The target was a DUF4411 family protein from Betaproteobacteria.

Target sequence: MPKPQDKYLFDSSVFIQAKNIHYRFGFCGGFWDWVKAGHGAGLFFSCKKVQAELNKGEDKDECKAWAKGLPTGFFVPDMADARVMQAYKDVIKWAEGSKHYLPAAKKEFAGADEADAFLVAVAKAHSYTIVSQELPNPEKKNRIPLPNAADEFKVKTIYVYDLLSKHAASTFQLKP

Starting minibinder: VAYLAPFIEFIRENKDWAEVFVDILSQLFKDNPEFRDDPEVRKAYEEAKEARREYLEKLRREQ

Nothing here was measured: every structure and every outcome was a computed prediction.

## Variant 1: F21I

Carrying F21I, the binder was predicted to attach more firmly. The phenylalanine on binder helix 2 had rested against target I92, which isoleucine only grazed, so the contacts didn't explain the gain. This became the parent sequence, the base for further mutations.

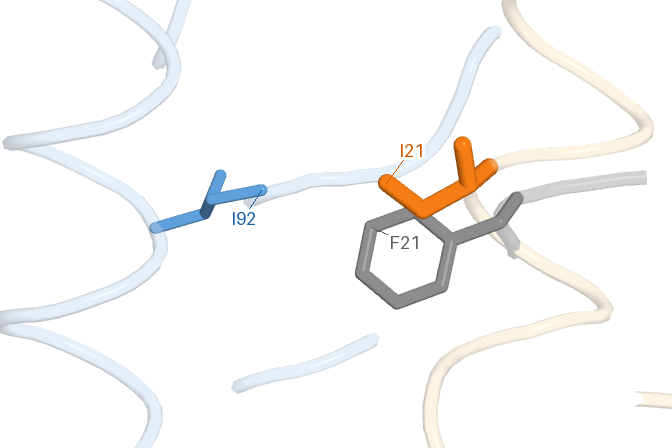
F21I beside target I92, with the old side chain gray, the new one orange and target residues blue. In every panel, a dashed line is a polar contact in that particular model; only those that persist from model to model count as bonds in the text.

## Variant 2: Q27S, L28P

So here's the deal with Q27S plus L28P: predicted binding was far worse. On helix 2, Q27 had hydrogen-bonded to target K49, and L28 had covered target M79 and A80. Now the binder couldn't be placed reliably. Proline may have disrupted the helix, though serine's shorter reach could also have mattered. The parent sequence stayed.

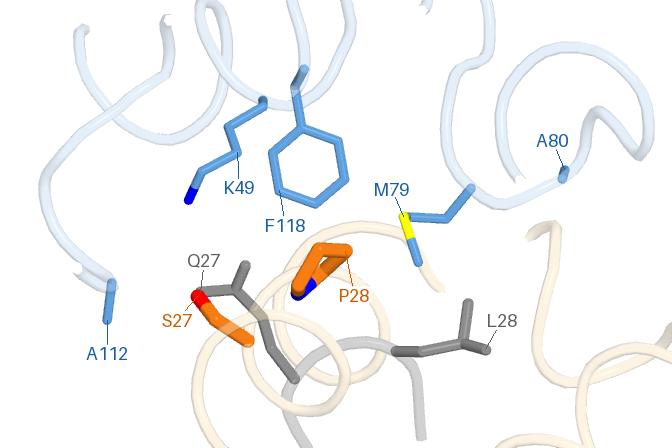
Q27S and L28P with target K49, M79 and A80.

## Variant 3: V20L, N32L, F35Y

When V20L, N32L and F35Y entered the parent sequence, modelled binding declined sharply. Binder V20 had met target K107 and A110, while N32 and F35 lay by target A80. No dependable complex emerged to show which mutation hurt, and all were dropped.

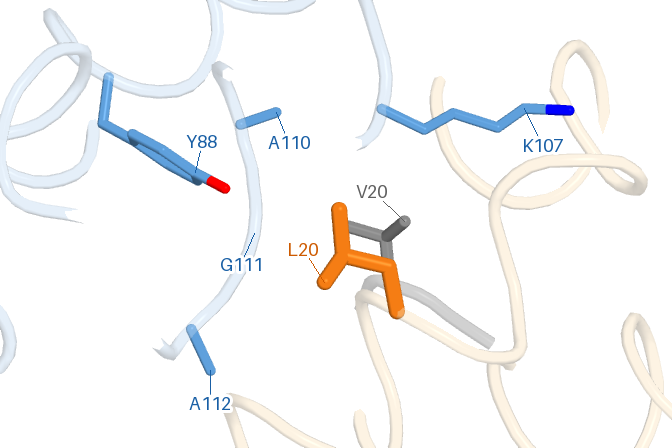
V20L overlaid on the earlier pose, near target K107 and A110.

## Variant 4: Y3N, D23A

For Y3N with D23A, the computed verdict was strongly unfavorable. Binder loop residue Y3 had no consistent partner, and D23 on helix 2 only brushed target A112. Such sparse contacts didn't explain why the variant lacked a clear binding position. Neither mutation was kept.

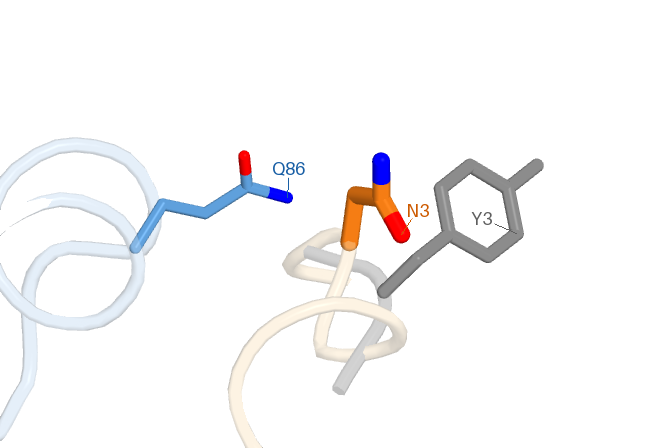
Y3N overlaid on the earlier pose, near target Q86.

## Variant 5: V20L

With V20L applied alone, predicted binding was reduced. Leucine kept target A110 and traded K107 for I92, G111 and A112. Despite new contacts elsewhere, binder F10 and N14 left target E96, and binder D16 lost its salt bridge to target K107. Perhaps the extra bulk shifted helix 2. Valine stayed.

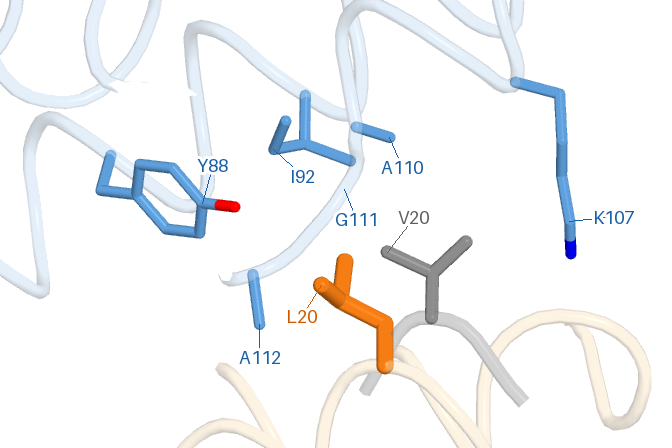
V20L among target I92, K107, A110, G111 and A112.

## Variant 6: Y3I

Against the parent sequence, Y3I lost heavily on predicted affinity and was discarded. The binder had no convincing placement. So this loop tyrosine apparently mattered, although it had held no stable target contact that could tell us why.

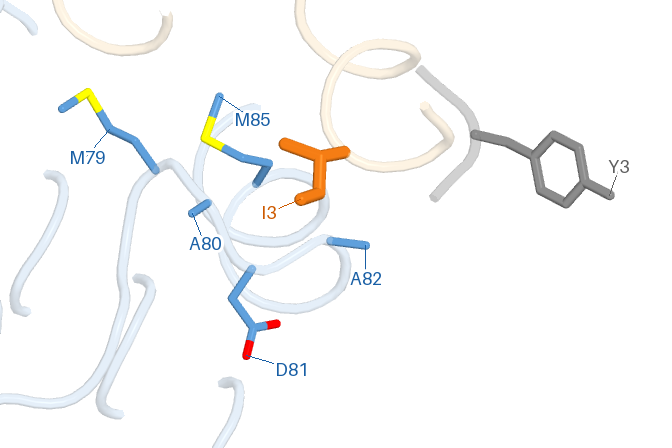
Y3I overlaid on the earlier pose, near target A80, A82 and M85.

## Variant 7: I24V

Carrying I24V, the binder was expected to hold on more firmly. This helix 2 position kept target A112 and F118 and exchanged Y88 for M79. Valine, one carbon smaller, may have fitted that hydrophobic patch more comfortably. It joined the parent sequence.

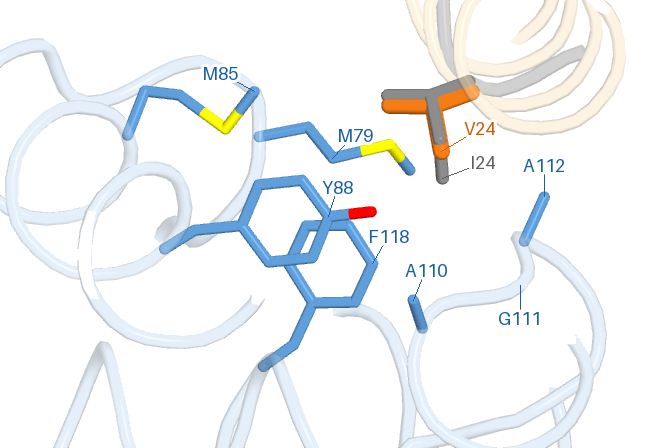
I24V among target M79, Y88, A112 and F118.

## Variant 8: A2N, N14R, L28G, F35L

Here's the deal with A2N, N14R, L28G and F35L: the variant bound better in the prediction. In a binder loop, R14 added a salt bridge to target E96. G28 largely withdrew from target M79 and A80, while L35 on helix 3 covered both, where phenylalanine had reached only A80. Binder position 2 stayed unengaged, but neighboring Y3 gained a hydrogen bond to the target's M79 backbone. All four went forward, their contributions unresolved.

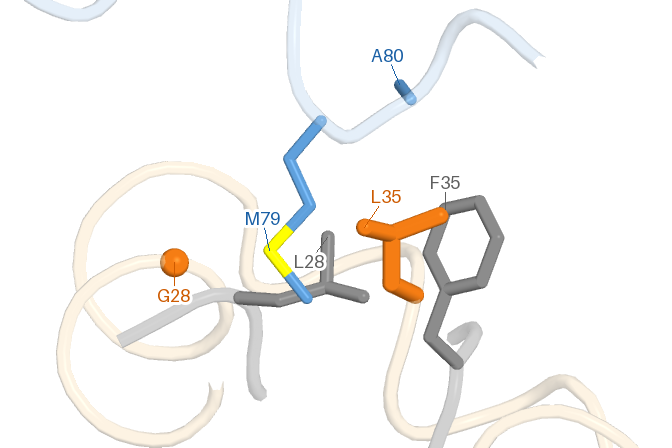
F35L and L28G beside target M79 and A80.

## Variant 9: L4V, E13D, Q27G

When L4V, E13D and Q27G were introduced, computed binding fell steeply. On helix 1, position 4 lost target M85 and position 13 lost its salt bridge to target K93. Glycine gave up light contacts with target K49 and A112. Every side chain got shorter, so lost reach was a plausible cause. None was retained.

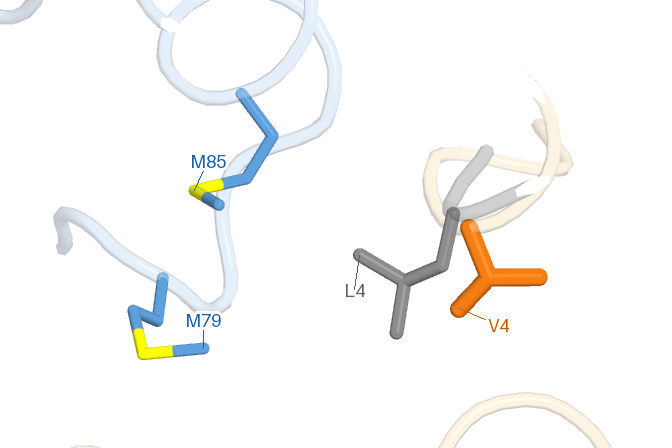
L4V near target M79 and M85.

## Variant 10: F7E, F29K, N32D

For F7E, F29K and N32D, the predicted verdict was very unfavorable, with no trustworthy complex. Binder F7 had nestled among target M85, Y88, K89 and I92, F29 against target M79, and N32 near target D78. Putting charges against largely hydrophobic surfaces may have been costly. The parent sequence stood.

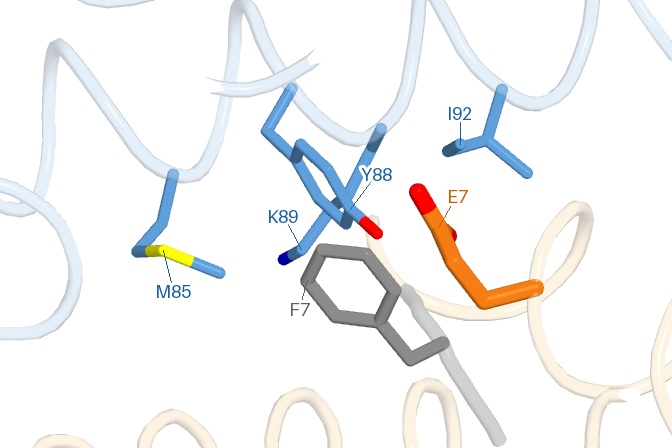
F7E among target M85, Y88, K89 and I92.

## Variant 11: A5Q, R14Y

With A5Q and R14Y applied, modelled binding was enhanced, and both were kept. Binder position 5 had no lasting contact either way. Y14 still leaned on target E96, but without the salt bridge, so the contacts left this gain unexplained.

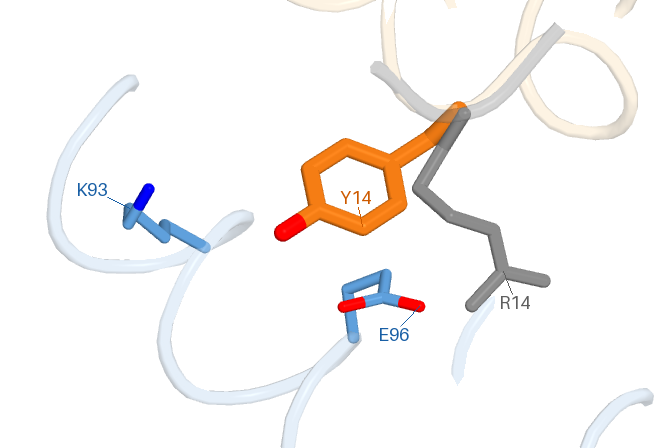
R14Y beside target K93 and E96.

## Variant 12: F7L, G28L

Against the parent sequence, F7L with G28L lost badly on computed affinity. Binder L7 held target M85 and Y88 but no longer reached K89 or I92. Binder L28 regained target M79, while L25 lost it and L35 left target A80. Shorter reach or crowding could have been responsible, and both mutations were dropped.

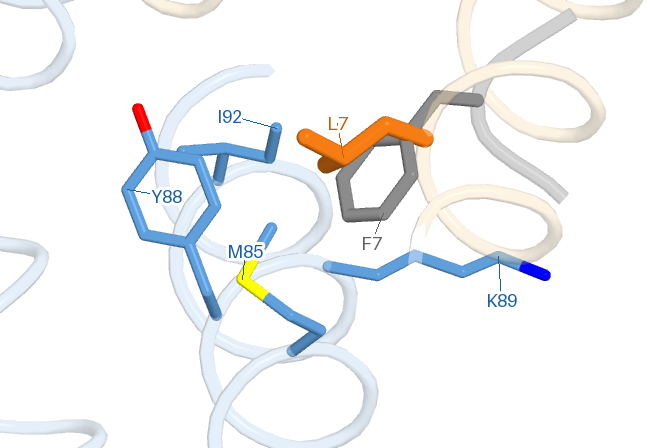
F7L with target M85, Y88, K89 and I92.

## Variant 13: N32D

Carrying only N32D, the binder was predicted to attach far less firmly. This loop position lost its faint contacts with target K48, D78, M79 and A80, and binder D16 lost a backbone hydrogen bond to target K107. In this background, a negative charge near target D78 may have nudged the binder aside. The parent sequence was unchanged.

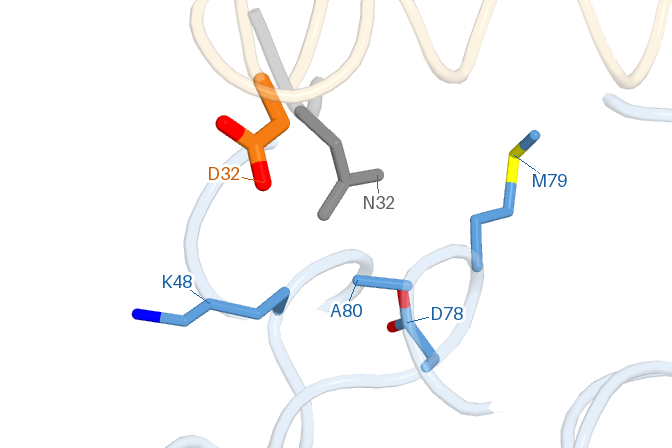
N32D near target K48, D78, M79 and A80.

## Variant 14: D23K, E54R

And the deal with D23K plus E54R? Predicted binding was about the same. Binder position 23 still skimmed target A112, and position 54 on helix 4 remained outside the interface. Both were probably too peripheral for charge reversal to matter, and neither was adopted.

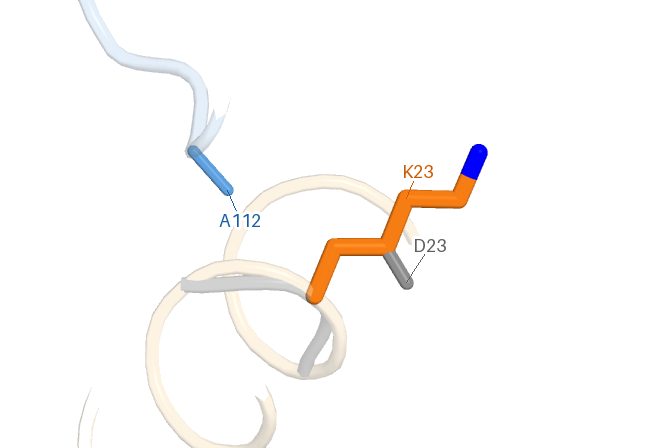
D23K beside target A112.

## Variant 15: L25F, A51I

When L25F and A51I went in, expected binding improved. Like leucine before it, F25 on helix 2 lay against target M79, while position 51 on helix 4 found no regular partner. Aromatic rings often pair well with methionine, which may have helped, but the mutations weren't separated. Both were carried forward.

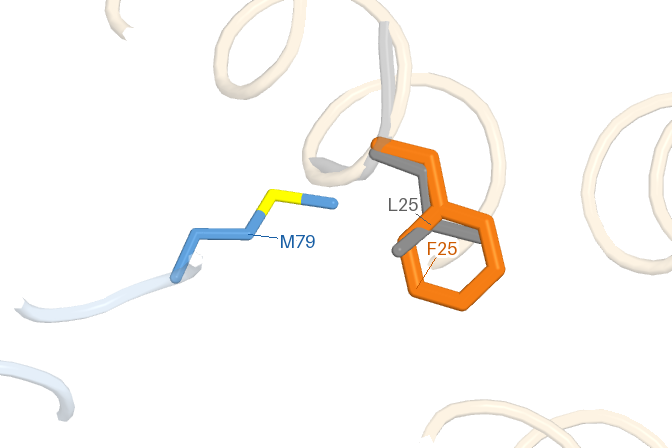
L25F beside target M79.

## Variant 16: Y14F, L35H

For Y14F with L35H, the modelled verdict was strongly unfavorable. Binder F14 preserved the contact with target E96, but H35 kept only target A80, losing M79, and binder D31 left target A52. Polar histidine seemed the likelier culprit, though it wasn't tested alone. Both were set aside.

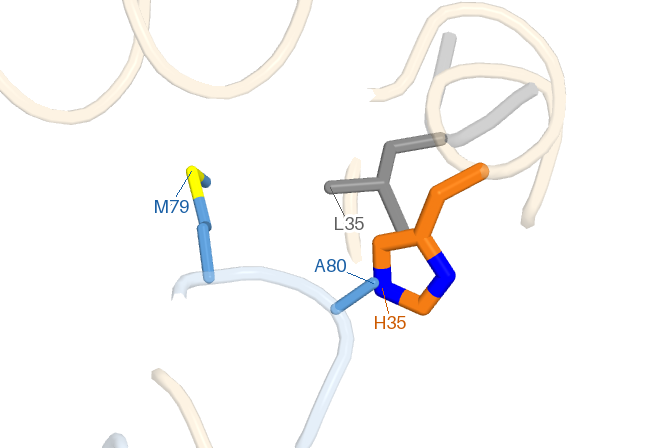
L35H beside target M79 and A80.

## Variant 17: Y3W, G28N, F29V

With Y3W, G28N and F29V applied, predicted binding was greatly reduced. Tryptophan added target A80 but lost tyrosine's hydrogen bond to the target's M79 backbone. Binder N28 pressed on that methionine, while V29 let go of it. The losses presumably outweighed the gains, and the parent sequence remained.

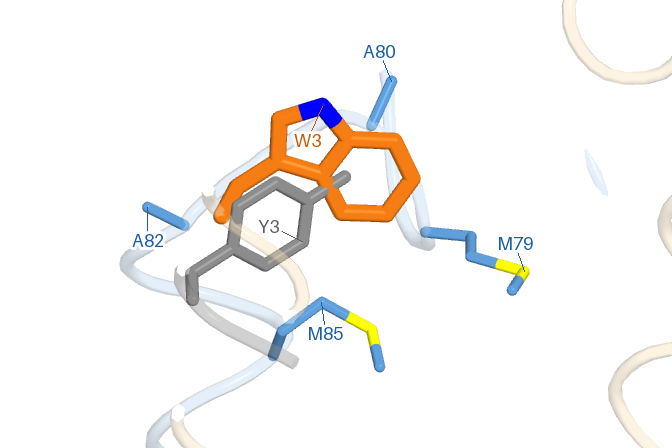
Y3W among target M79, A80, A82 and M85.

## Variant 18: F7A, Y14R, N32D

Against the parent sequence, F7A, Y14R and N32D together won on predicted affinity and were kept. Binder R14 restored the salt bridge to target E96, A7 merely grazed target M85, and D32 brushed target K48 and A80. Meanwhile, binder P6 gained target M85, and Y3 moved onto target A80 and D81, giving up its hydrogen bond.

Remember that N32D alone had fared very poorly, as had both earlier variants replacing F7. Perhaps tiny alanine let the binder settle differently and accommodate the aspartate, but no variant isolated that effect.

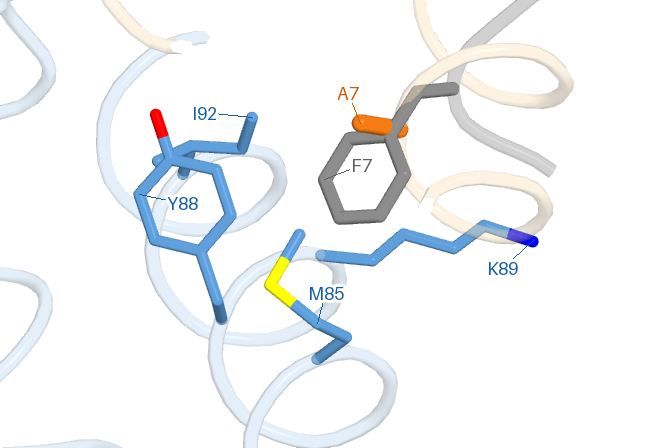
F7A with target M85, Y88, K89 and I92.

## Variant 19: Y3I, W17E, D32I, L35W

Carrying Y3I, W17E, D32I and L35W, the binder was expected to attach far more weakly, and its position became uncertain. Binder W17 had spanned target E96, K106, K107 and A110, a surface glutamate probably couldn't cover. But the other three positions had all adjoined target A80, and Y3I had already hurt alone. None was kept.

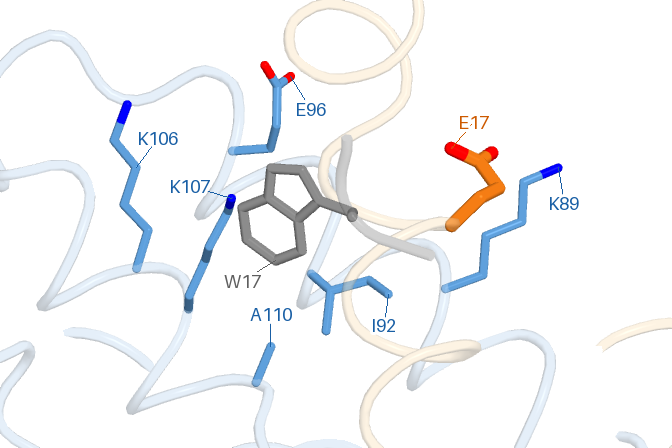
W17E overlaid on the earlier pose, near target E96, K106, K107 and A110.

## The resulting design

The best design was variant 18, predicted to bind far better than the starting one.

Final sequence: VNYLQPAIEFIRERKDWAEVIVDVFSQGFKDDPELRDDPEVRKAYEEAKEIRREYLEKLRREQ

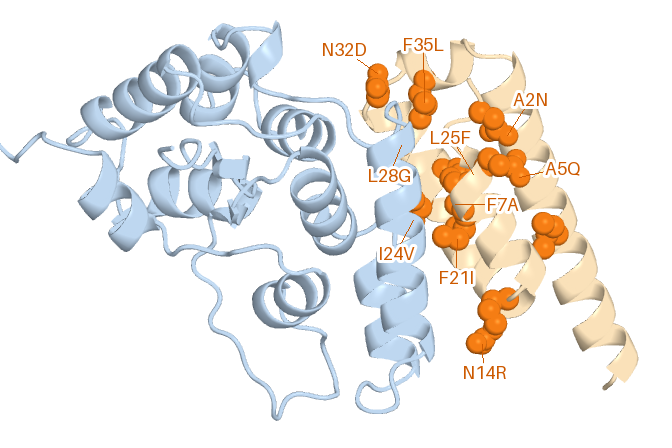
The final complex, with the target pale blue, the binder pale orange and side chains changed from the start as orange spheres.

So what did this target want? The predictions favored a hydrophobic face with carefully sized side chains. Aromatic binder F10 and W17 lay along the target surface running from I92 to A110, though neither was mutated alone. On helix 2, single mutations favored compact V20, I21 and V24 over larger residues, facing target A110, Y88 and A112 respectively. Around target M79 and A80, the preferred combination included binder Y3, F25 and L35, with glycine at 28.

At the edges, binder E9, R14 and D31 formed salt bridges with target K89, E96 and K49 respectively, although tyrosine also served at 14. Positions 7 and 32 seemed to depend on their background, with A7 and D32 favored in the company of R14.

Finally, the predictions argued against replacing binder Y3 or enlarging V20. Less certainly, since these came in combinations, they disfavored proline in helix 2, shorter side chains at 4, 13 and 27, and charged or polar residues at 7, 17, 29 and 35.